The target is an acyl carrier protein from Actinomycetes, a member of the family that carries growing acyl chains between enzymes: MHTDTHTGTDTHRERDEDMEKTTGTDVKEAVRTFIREELEWSGPEEHLQDGASLIDFGVIDSLSLMELGLWIGDRFGFTVEDTDMTAANFDTLDAIEAFVRRGSRT
The binder is a 64-residue minibinder, and the starting design reads: NRREKLIRKMIKVLRRLKEKNGYKNSESFYNFAKESLEDMLRKKLGIKDEEEIYELAEELVKLV

Structure prediction before any mutation:
């Protein structure tokens, strides 16, 4: 429970400090929390591993994929369109993280 | 029943997505919504008759 600690602080005005606001760990864990709490999913934890297929394991379906996409756009500050709602973007937590990183930079 | 609740939820979510997209590319959104409804009917409601799936999705997408 305590998520602190990854402040790689250097003593100079370092480029890396601005990168910390979009860490991959934060995105995937935020998505896991959404799946457990908002979608009320209660299946095995192994189905929430980084590379596990959320679609094949039934963690998300067409409806919850759209709910997740809408929530992502709100949470991370960009517009998620219907053309973004694809298995390539949403099938695994790794894919979702990559999608968020791409959307957040624009 | 459970079927009706699921369908209503799907319509509501599709309407929210439509509003966020600002109605741009309406034909492509219509196709996306219809395919999403067909997938739900097939996978969540277990309807096996492809003609029934097609016809029901055509009716449901009008509510979006």
């Amino acid at each position: 429970m305590h998520t602190d600690t990854h402040t790689g602080t250097d003593t100079h005005r370092e480029r890396d400090e601005d990168m910390e606001k979009t860490t991959g760990t934060d995105v995937k864990e935020a998505v896991r929390t959404f799946i457990r709490e908002e979608l009320e999913w209660s299946g095995p934890e192994e189905h929430l591993q980084d590379g596990a297929s959320l679609i094949d394991f039934g963690v998300i379906d067409s409806l919850s994929l759209m709910e997740l996409g809408l929530w992502i756009g709100d949470r991370f500050g960009f517009t998620v369109e219907d053309t973004d709602m694809t298995a390539a973007n949403f099938d695994t937590l790794d894919a979702i993280e990559a999608f968020v990183r791409r959307g957040s930079r624009t | 029943n459970r079927r009706e609740k699921l369908i209503r939820k799907m319509i509501k979510v599709l309407r929210r997505l439509k509003e966020k997209n600002g109605y741009k590319n309406s034909e492509s959104f219509y196709n996306f919504a219809k395919e999403s409804l067909e997938d739900m009917l097939r996978k969540k409601l277990g309807i096996k008759d492809e003609e029934e799936i097609y016809e029901l999705a055509e009716e449901l997408v009008k509510l979006v």

Every structure here is a computed model, and every verdict on binding is inferred from such models; nothing was measured.

## The site

Where does the binder sit? In the starting model, its first two helices lie against the target helix that begins at Ser62 and against the loop and short helix around Glu81 and Asp82. The target offers a greasy strip, Leu63, Met66, Leu70 and Met85, bordered by acids: Asp61, Glu67, Asp74, Glu81 and Asp82.

What does the binder bring to it? From helix 1, Met10, Val13, Leu14 and Leu17 cover the strip, while Lys9 and Lys20 form salt bridges with Glu67 and Asp74. From helix 2, Phe29 and Phe32 sit against Asp82, Phe32 also reaches Met66 and Met85, Asp39 hydrogen-bonds to Ser62, and Lys44 pairs with Asp61. This is the first working design, and each mutant is compared with the working design of its moment.

## Mutant 1: methionine 10 to tyrosine

Relative to the working design, is the methionine 10 to tyrosine mutant predicted to be a tighter or a looser binder of the target?

Result: Looser, by prediction, so the working design keeps Met10. On helix 1 of the binder, Met10 rests against the target's Leu63 and Met66. Tyr10 keeps both neighbors and adds Ser62, with hydrogen bonds to Ser62 and to the backbone of Leu63. Elsewhere, the binder's Lys24 gains a salt bridge with Glu81. The contact list grows, so it does not explain the loss; perhaps a polar hydroxyl is a poor trade for a fully greasy side chain here.

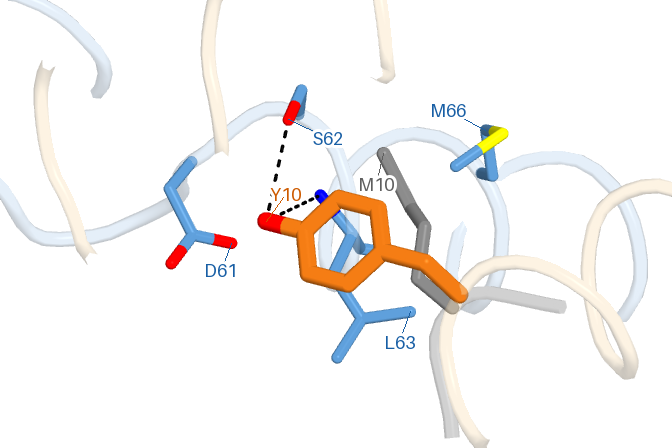
Close-up of methionine 10 to tyrosine, with the old side chain gray, the new one orange, and target residues Asp61, Ser62, Leu63 and Met66 blue. Each close-up shows one of several predicted models, with close polar atoms joined by dashes; the description keeps to bonds found in a majority of the models.

## Mutant 2: lysine 44 to arginine

How does lysine 44 to arginine rate as a modification to the binder's binding?

Result: Beneficial, most likely, and the working design now carries Arg44. Lys44, on helix 2 of the binder, lies beside the target's Asp61 and forms a salt bridge with it. Arg44 keeps that salt bridge and also rests against Leu63. A likely reason is that arginine holds the positive charge while its larger end group covers a greasy neighbor as well.

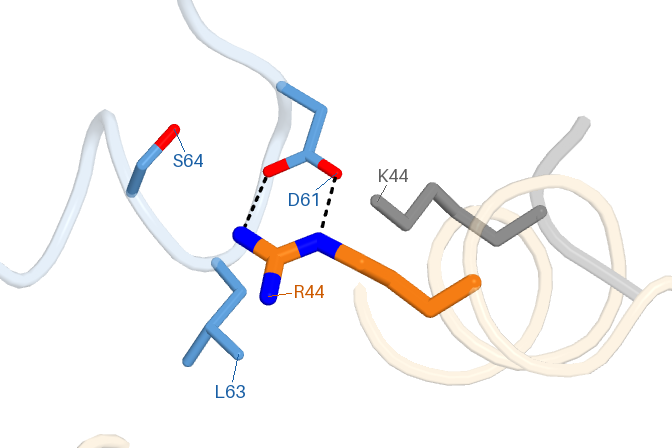
Close-up of lysine 44 to arginine, with target residues Asp61, Leu63 and Ser64.

## Mutant 3: arginine 16 to methionine

True or false: the arginine 16 to methionine mutant is predicted to bind the target less tightly than the working design does.

Result: False; predicted binding is roughly equal, and the working design keeps Arg16. This helix 1 residue lies against the target's Leu70 and forms a salt bridge with Asp74. Met16 still covers Leu70 but gives up the salt bridge. The even outcome suggests that this charge pair adds little on balance, perhaps because methionine's greasier side chain makes up for it.

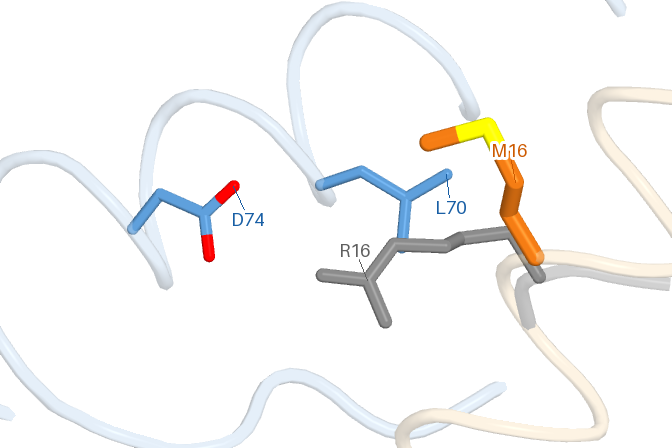
Close-up of arginine 16 to methionine, with target residues Leu70 and Asp74.

## Mutant 4: arginine 16 to tryptophan

Does the arginine 16 to tryptophan mutant weaken or strengthen the predicted association of the binder with the target?

Result: It weakens it, by a large predicted margin, and Arg16 stays. The starting point is the same: contact with the target's Leu70 and a salt bridge with Asp74. With Trp16, the prediction does not settle on a reliable arrangement, so no new contacts can be read. Since methionine at this position costs nothing, the missing charge is unlikely to be the main problem; the bulk of the rigid double ring is a better suspect.

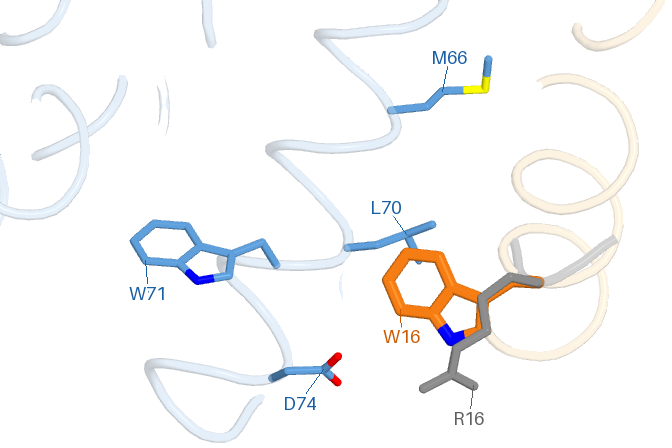
Close-up of arginine 16 to tryptophan, the mutant laid onto the earlier design's pose, with target residues Met66, Leu70, Trp71 and Asp74.

## Mutant 5: valine 13 to methionine

Say valine 13 to methionine is engineered into the binder. Is a gain, a loss, or no real change in binding expected?

Result: A loss is expected, and Val13 stays. Val13 sits mid-helix 1, facing the greasy strip, against the target's Leu63 and Met66. Met13 holds on to Met66 and picks up Glu67, but lets go of Leu63. The longer side chain probably fits this spot less well than compact valine does.

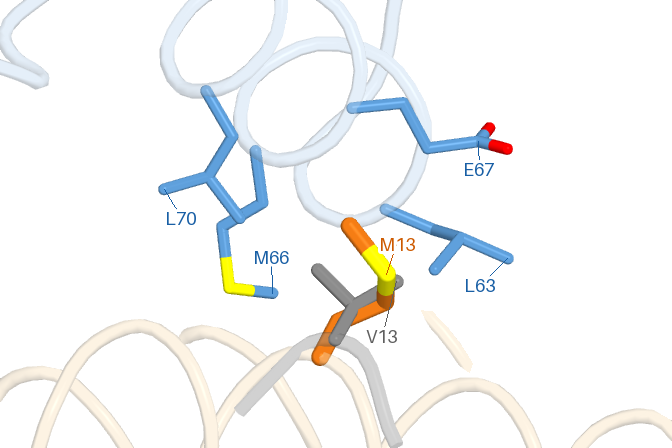
Close-up of valine 13 to methionine, with target residues Leu63, Met66, Glu67 and Leu70.

## Mutant 6: phenylalanine 29 to alanine

Is predicted binding to the target worse or better with phenylalanine 29 to alanine?

Result: Worse, and by a wide margin, so Phe29 stays. Near the start of helix 2, Phe29 lies against the target's Asp82. Ala29 only grazes that residue, and the binder's Leu17 loses its contact with Glu81. The simplest inference is lost size: alanine is too small to fill the space the ring occupied.

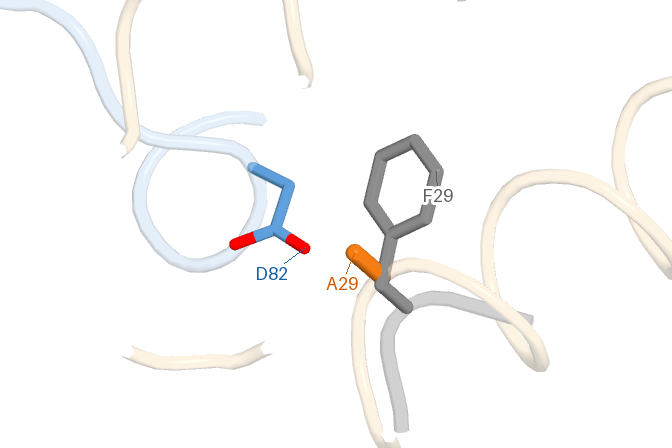
Close-up of phenylalanine 29 to alanine, with target residue Asp82.

## Mutant 7: arginine 44 to glutamine

Relative to the working design, is the arginine 44 to glutamine mutant a tighter or a looser binder, as predicted?

Result: Looser, according to the prediction, and Arg44 stays. Arg44 has a salt bridge with the target's Asp61 and contact with Leu63. Gln44 still touches Asp61, but without a salt bridge, and it leaves Leu63. Elsewhere, the binder's Lys9 gains Leu63 while Leu17 loses Met66. Glutamine is polar but uncharged, so the lost attraction to an acid is a likely cause.

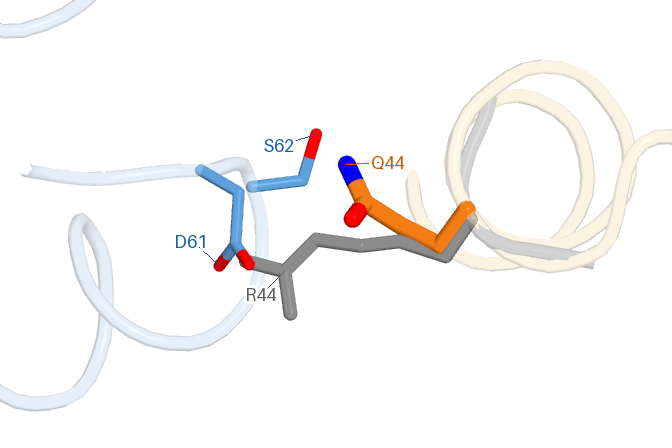
Close-up of arginine 44 to glutamine, the old binder laid onto the new pose, with target residues Asp61 and Ser62.

## Mutant 8: phenylalanine 32 to isoleucine

How does phenylalanine 32 to isoleucine rate as a modification to the binder's binding?

Result: Harmful, most likely, and severely so; Phe32 stays. On helix 2, Phe32 touches three target residues at once: Met66, Asp82 and Met85. With Ile32, the model gives no dependable placement, so its contacts cannot be compared. Isoleucine is greasy too, which suggests that the size and flat shape of the aromatic ring matter here, not greasiness alone.

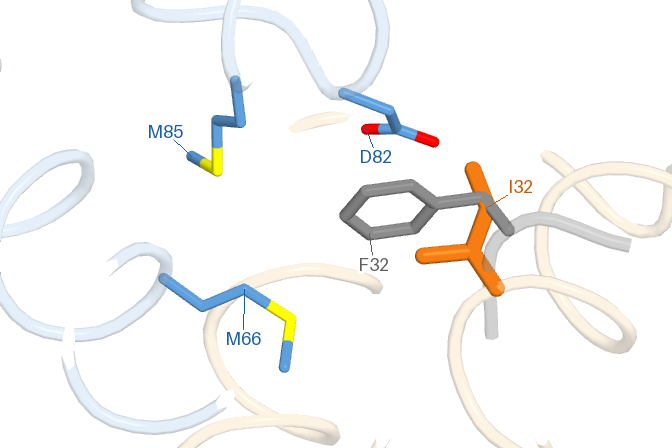
Close-up of phenylalanine 32 to isoleucine, with target residues Met66, Asp82 and Met85.

## Mutant 9: methionine 40 to phenylalanine

True or false: the methionine 40 to phenylalanine mutant is predicted to bind the target less tightly than the working design does.

Result: False; it is predicted to bind more tightly, and the working design now carries Phe40 alongside Arg44. Met40, on helix 2, has no lasting contact with the target. Phe40 rests against Leu63. The gain probably comes from a larger greasy side chain covering a greasy target residue that Met40 left alone.

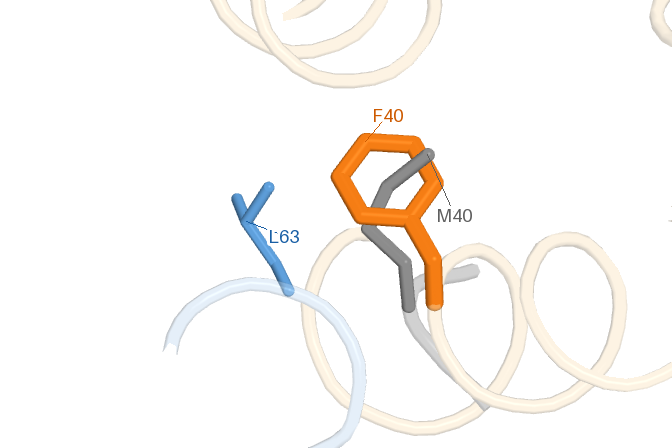
Close-up of methionine 40 to phenylalanine, with target residue Leu63.

## Mutant 10: valine 13 to arginine

Does the valine 13 to arginine mutant weaken or strengthen the binder's predicted hold on the target?

Result: It weakens it, and Val13 stays. In the current working design, Val13 touches the target's Leu63, Met66 and Glu67. Arg13 keeps Leu63 and forms a salt bridge with Glu67, but loses Met66, and the binder as a whole settles into a different pose. A long, charged side chain seems ill suited to a spot facing the greasy strip, even with an acid in reach.

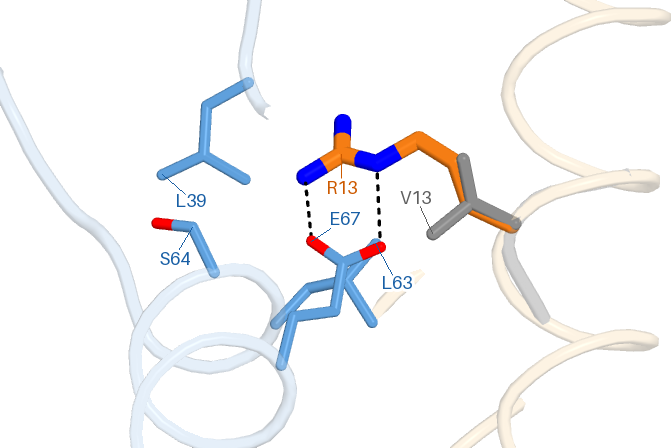
Close-up of valine 13 to arginine, the old binder laid onto the new pose, with target residues Leu39, Leu63, Ser64 and Glu67.

## Mutant 11: serine 28 to arginine

Say serine 28 to arginine is engineered into the binder. Does the prediction show a gain, a loss, or no real change in binding?

Result: A gain, as predicted, and the working design now carries Arg28, Phe40 and Arg44. Ser28, at the start of helix 2, makes only marginal contact with the target's Asp82. Arg28 forms a salt bridge with Asp82 and lies against Thr83. The likely reason is charge: a positive side chain now answers an acid that serine could hardly engage.

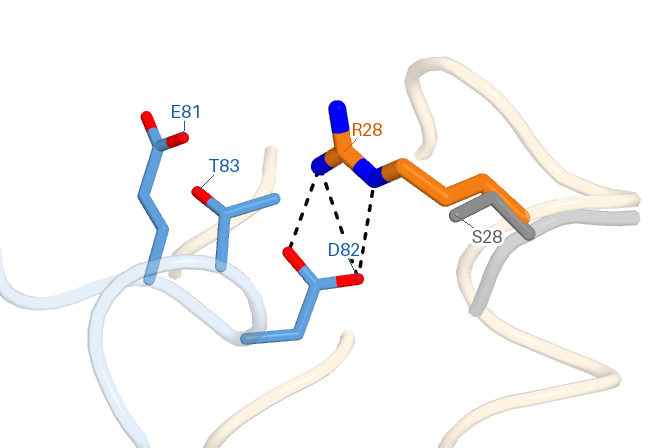
Close-up of serine 28 to arginine, with target residues Glu81, Asp82 and Thr83.

## Mutant 12: phenylalanine 29 to methionine

Is binding to the target expected to be worse or better with phenylalanine 29 to methionine?

Result: Worse, by prediction, and Phe29 stays. Phe29 lies against the target's Asp82, whereas Met29 scarcely meets it. Two other binder contacts go as well: Leu17 with Met66, and the hydrogen bond from the Asp39 side chain to the backbone of Ser62. Methionine is greasy and fairly large, so the missing aromatic ring is the likelier reason.

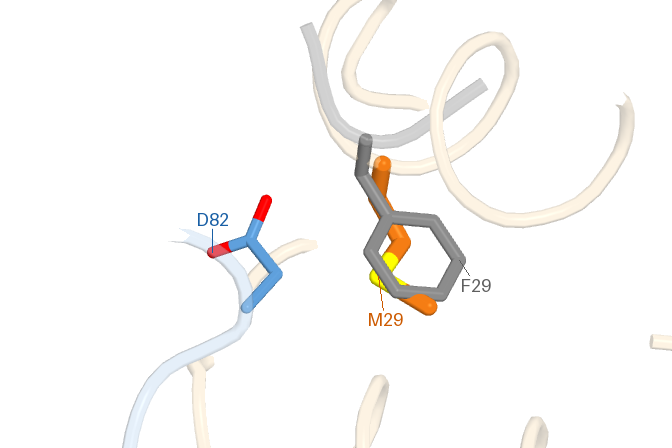
Close-up of phenylalanine 29 to methionine, with target residue Asp82.

## Mutant 13: phenylalanine 29 to tyrosine

Relative to the working design, is the phenylalanine 29 to tyrosine mutant predicted to be a tighter or a looser binder?

Result: Looser, as modelled, and Phe29 stays. Tyr29 keeps the ring and the contact with the target's Asp82, so the contacts do not account for the drop. The one chemical difference is the added hydroxyl, which may be unwelcome at this spot.

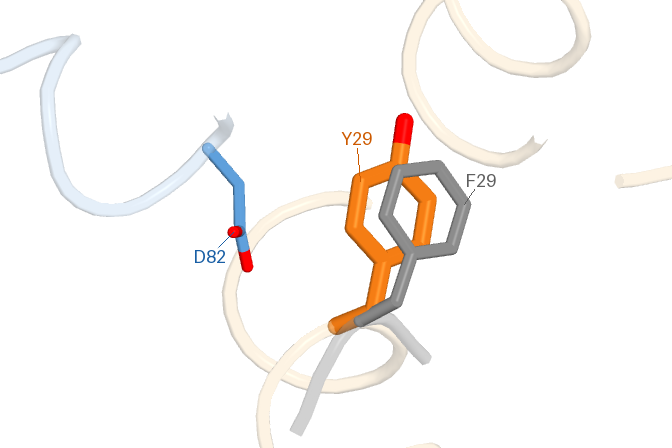
Close-up of phenylalanine 29 to tyrosine, with target residue Asp82.

## Mutant 14: valine 13 to phenylalanine

How does valine 13 to phenylalanine rate as a modification to the binder's binding?

Result: Harmful, most likely, and by a large margin; Val13 stays. Val13 touches the target's Leu63 and Met66. Phe13 keeps both and adds Glu67 and Leu70, yet its neighbors pay: the binder's Arg16 loses Leu70 and Phe32 loses Met66. The ring is probably too bulky, displacing side chains that were already in place.

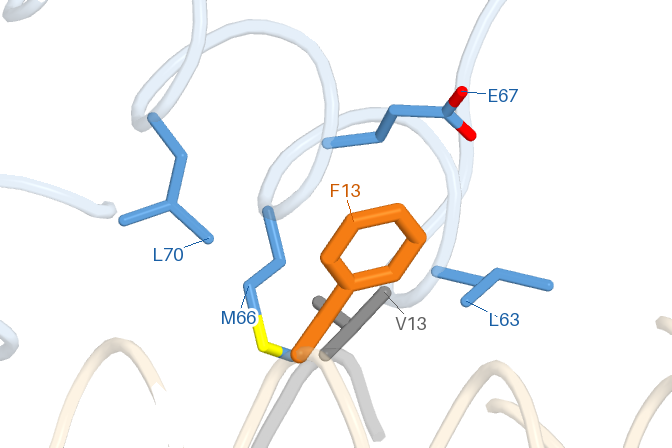
Close-up of valine 13 to phenylalanine, with target residues Leu63, Met66, Glu67 and Leu70.

## Mutant 15: arginine 44 to histidine

True or false: the arginine 44 to histidine mutant is predicted to bind the target less tightly than the working design does.

Result: True; it is predicted to bind far less tightly, and Arg44 stays. Arg44 has its salt bridge with the target's Asp61 and contact with Leu63. His44 stays beside Asp61 with a hydrogen bond, but loses the salt bridge and Leu63. Histidine is shorter and mostly uncharged at neutral pH, so it probably makes a weak substitute.

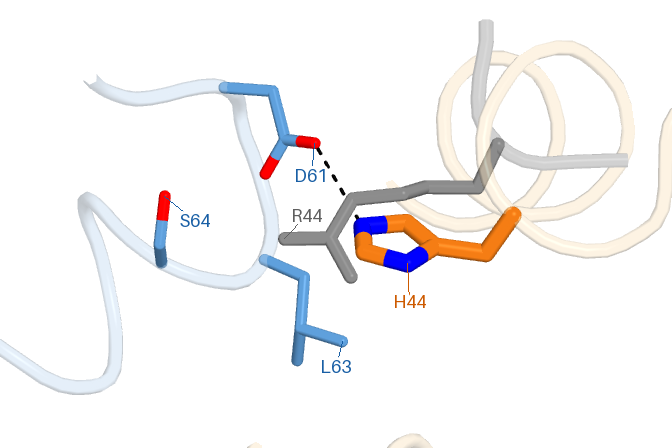
Close-up of arginine 44 to histidine, with target residues Asp61, Leu63 and Ser64.

## Mutant 16: valine 13 to tyrosine

Does the valine 13 to tyrosine mutant weaken or strengthen the predicted association with the target?

Result: It weakens it, by a large predicted margin, and Val13 stays. Val13 lies against the target's Leu63 and Met66; for Tyr13, the model offers no trustworthy position, so there are no new contacts to weigh. Too much bulk is again the plausible reason.

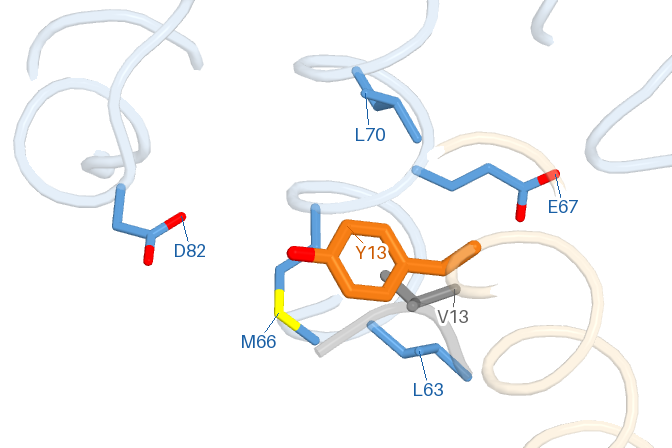
Close-up of valine 13 to tyrosine, with target residues Leu63, Met66, Glu67, Leu70 and Asp82.

## The best design overall

Which design finishes ahead? The one carrying serine 28 to arginine, methionine 40 to phenylalanine and lysine 44 to arginine, predicted to bind far better than the starting design: NRREKLIRKMIKVLRRLKEKNGYKNSERFYNFAKESLEDFLRKRLGIKDEEEIYELAEELVKLV

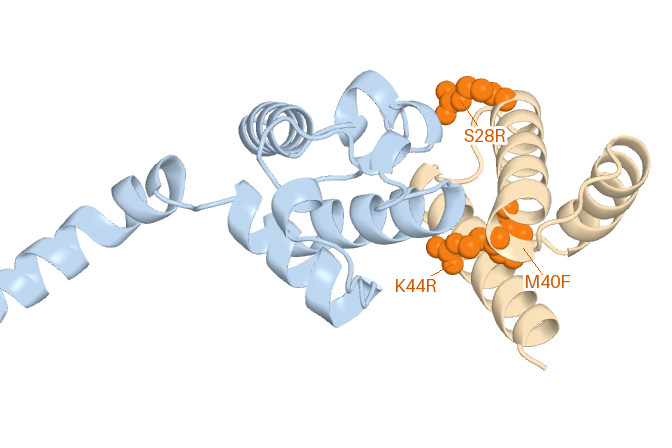
The whole final complex, with the target pale blue, the binder pale orange, and the side chains that differ from the start shown as orange spheres.

## What this target wants from a binder

Which positions carry the interface? The predictions favor a greasy core flanked by positive charge. Phe29 and Phe32 look hardest to replace: every substitute tried there is predicted to do worse, including the closely related tyrosine at 29. Phe40 adds useful greasy cover over the target's Leu63.

Where does charge help? At the edges, beside acids. Arginine is favored at 44, facing Asp61, over lysine, glutamine and histidine, and at 28, facing Asp82, over serine. Position 16 is more forgiving: methionine matches arginine there despite losing the salt bridge with Asp74.

What should be avoided? Bulk or charge at position 13, where compact valine is predicted to beat methionine, arginine, phenylalanine and tyrosine; tryptophan at 16; and tyrosine at 10, though the reason for that last one stays unclear. Extra contacts alone are a poor guide, since Tyr10 and Phe13 both gain some and are still predicted to bind less well. Leu14, Leu17, Lys9, Lys20 and Asp39 also touch the target in the final model, but no substitutions were tried there, so their importance remains open.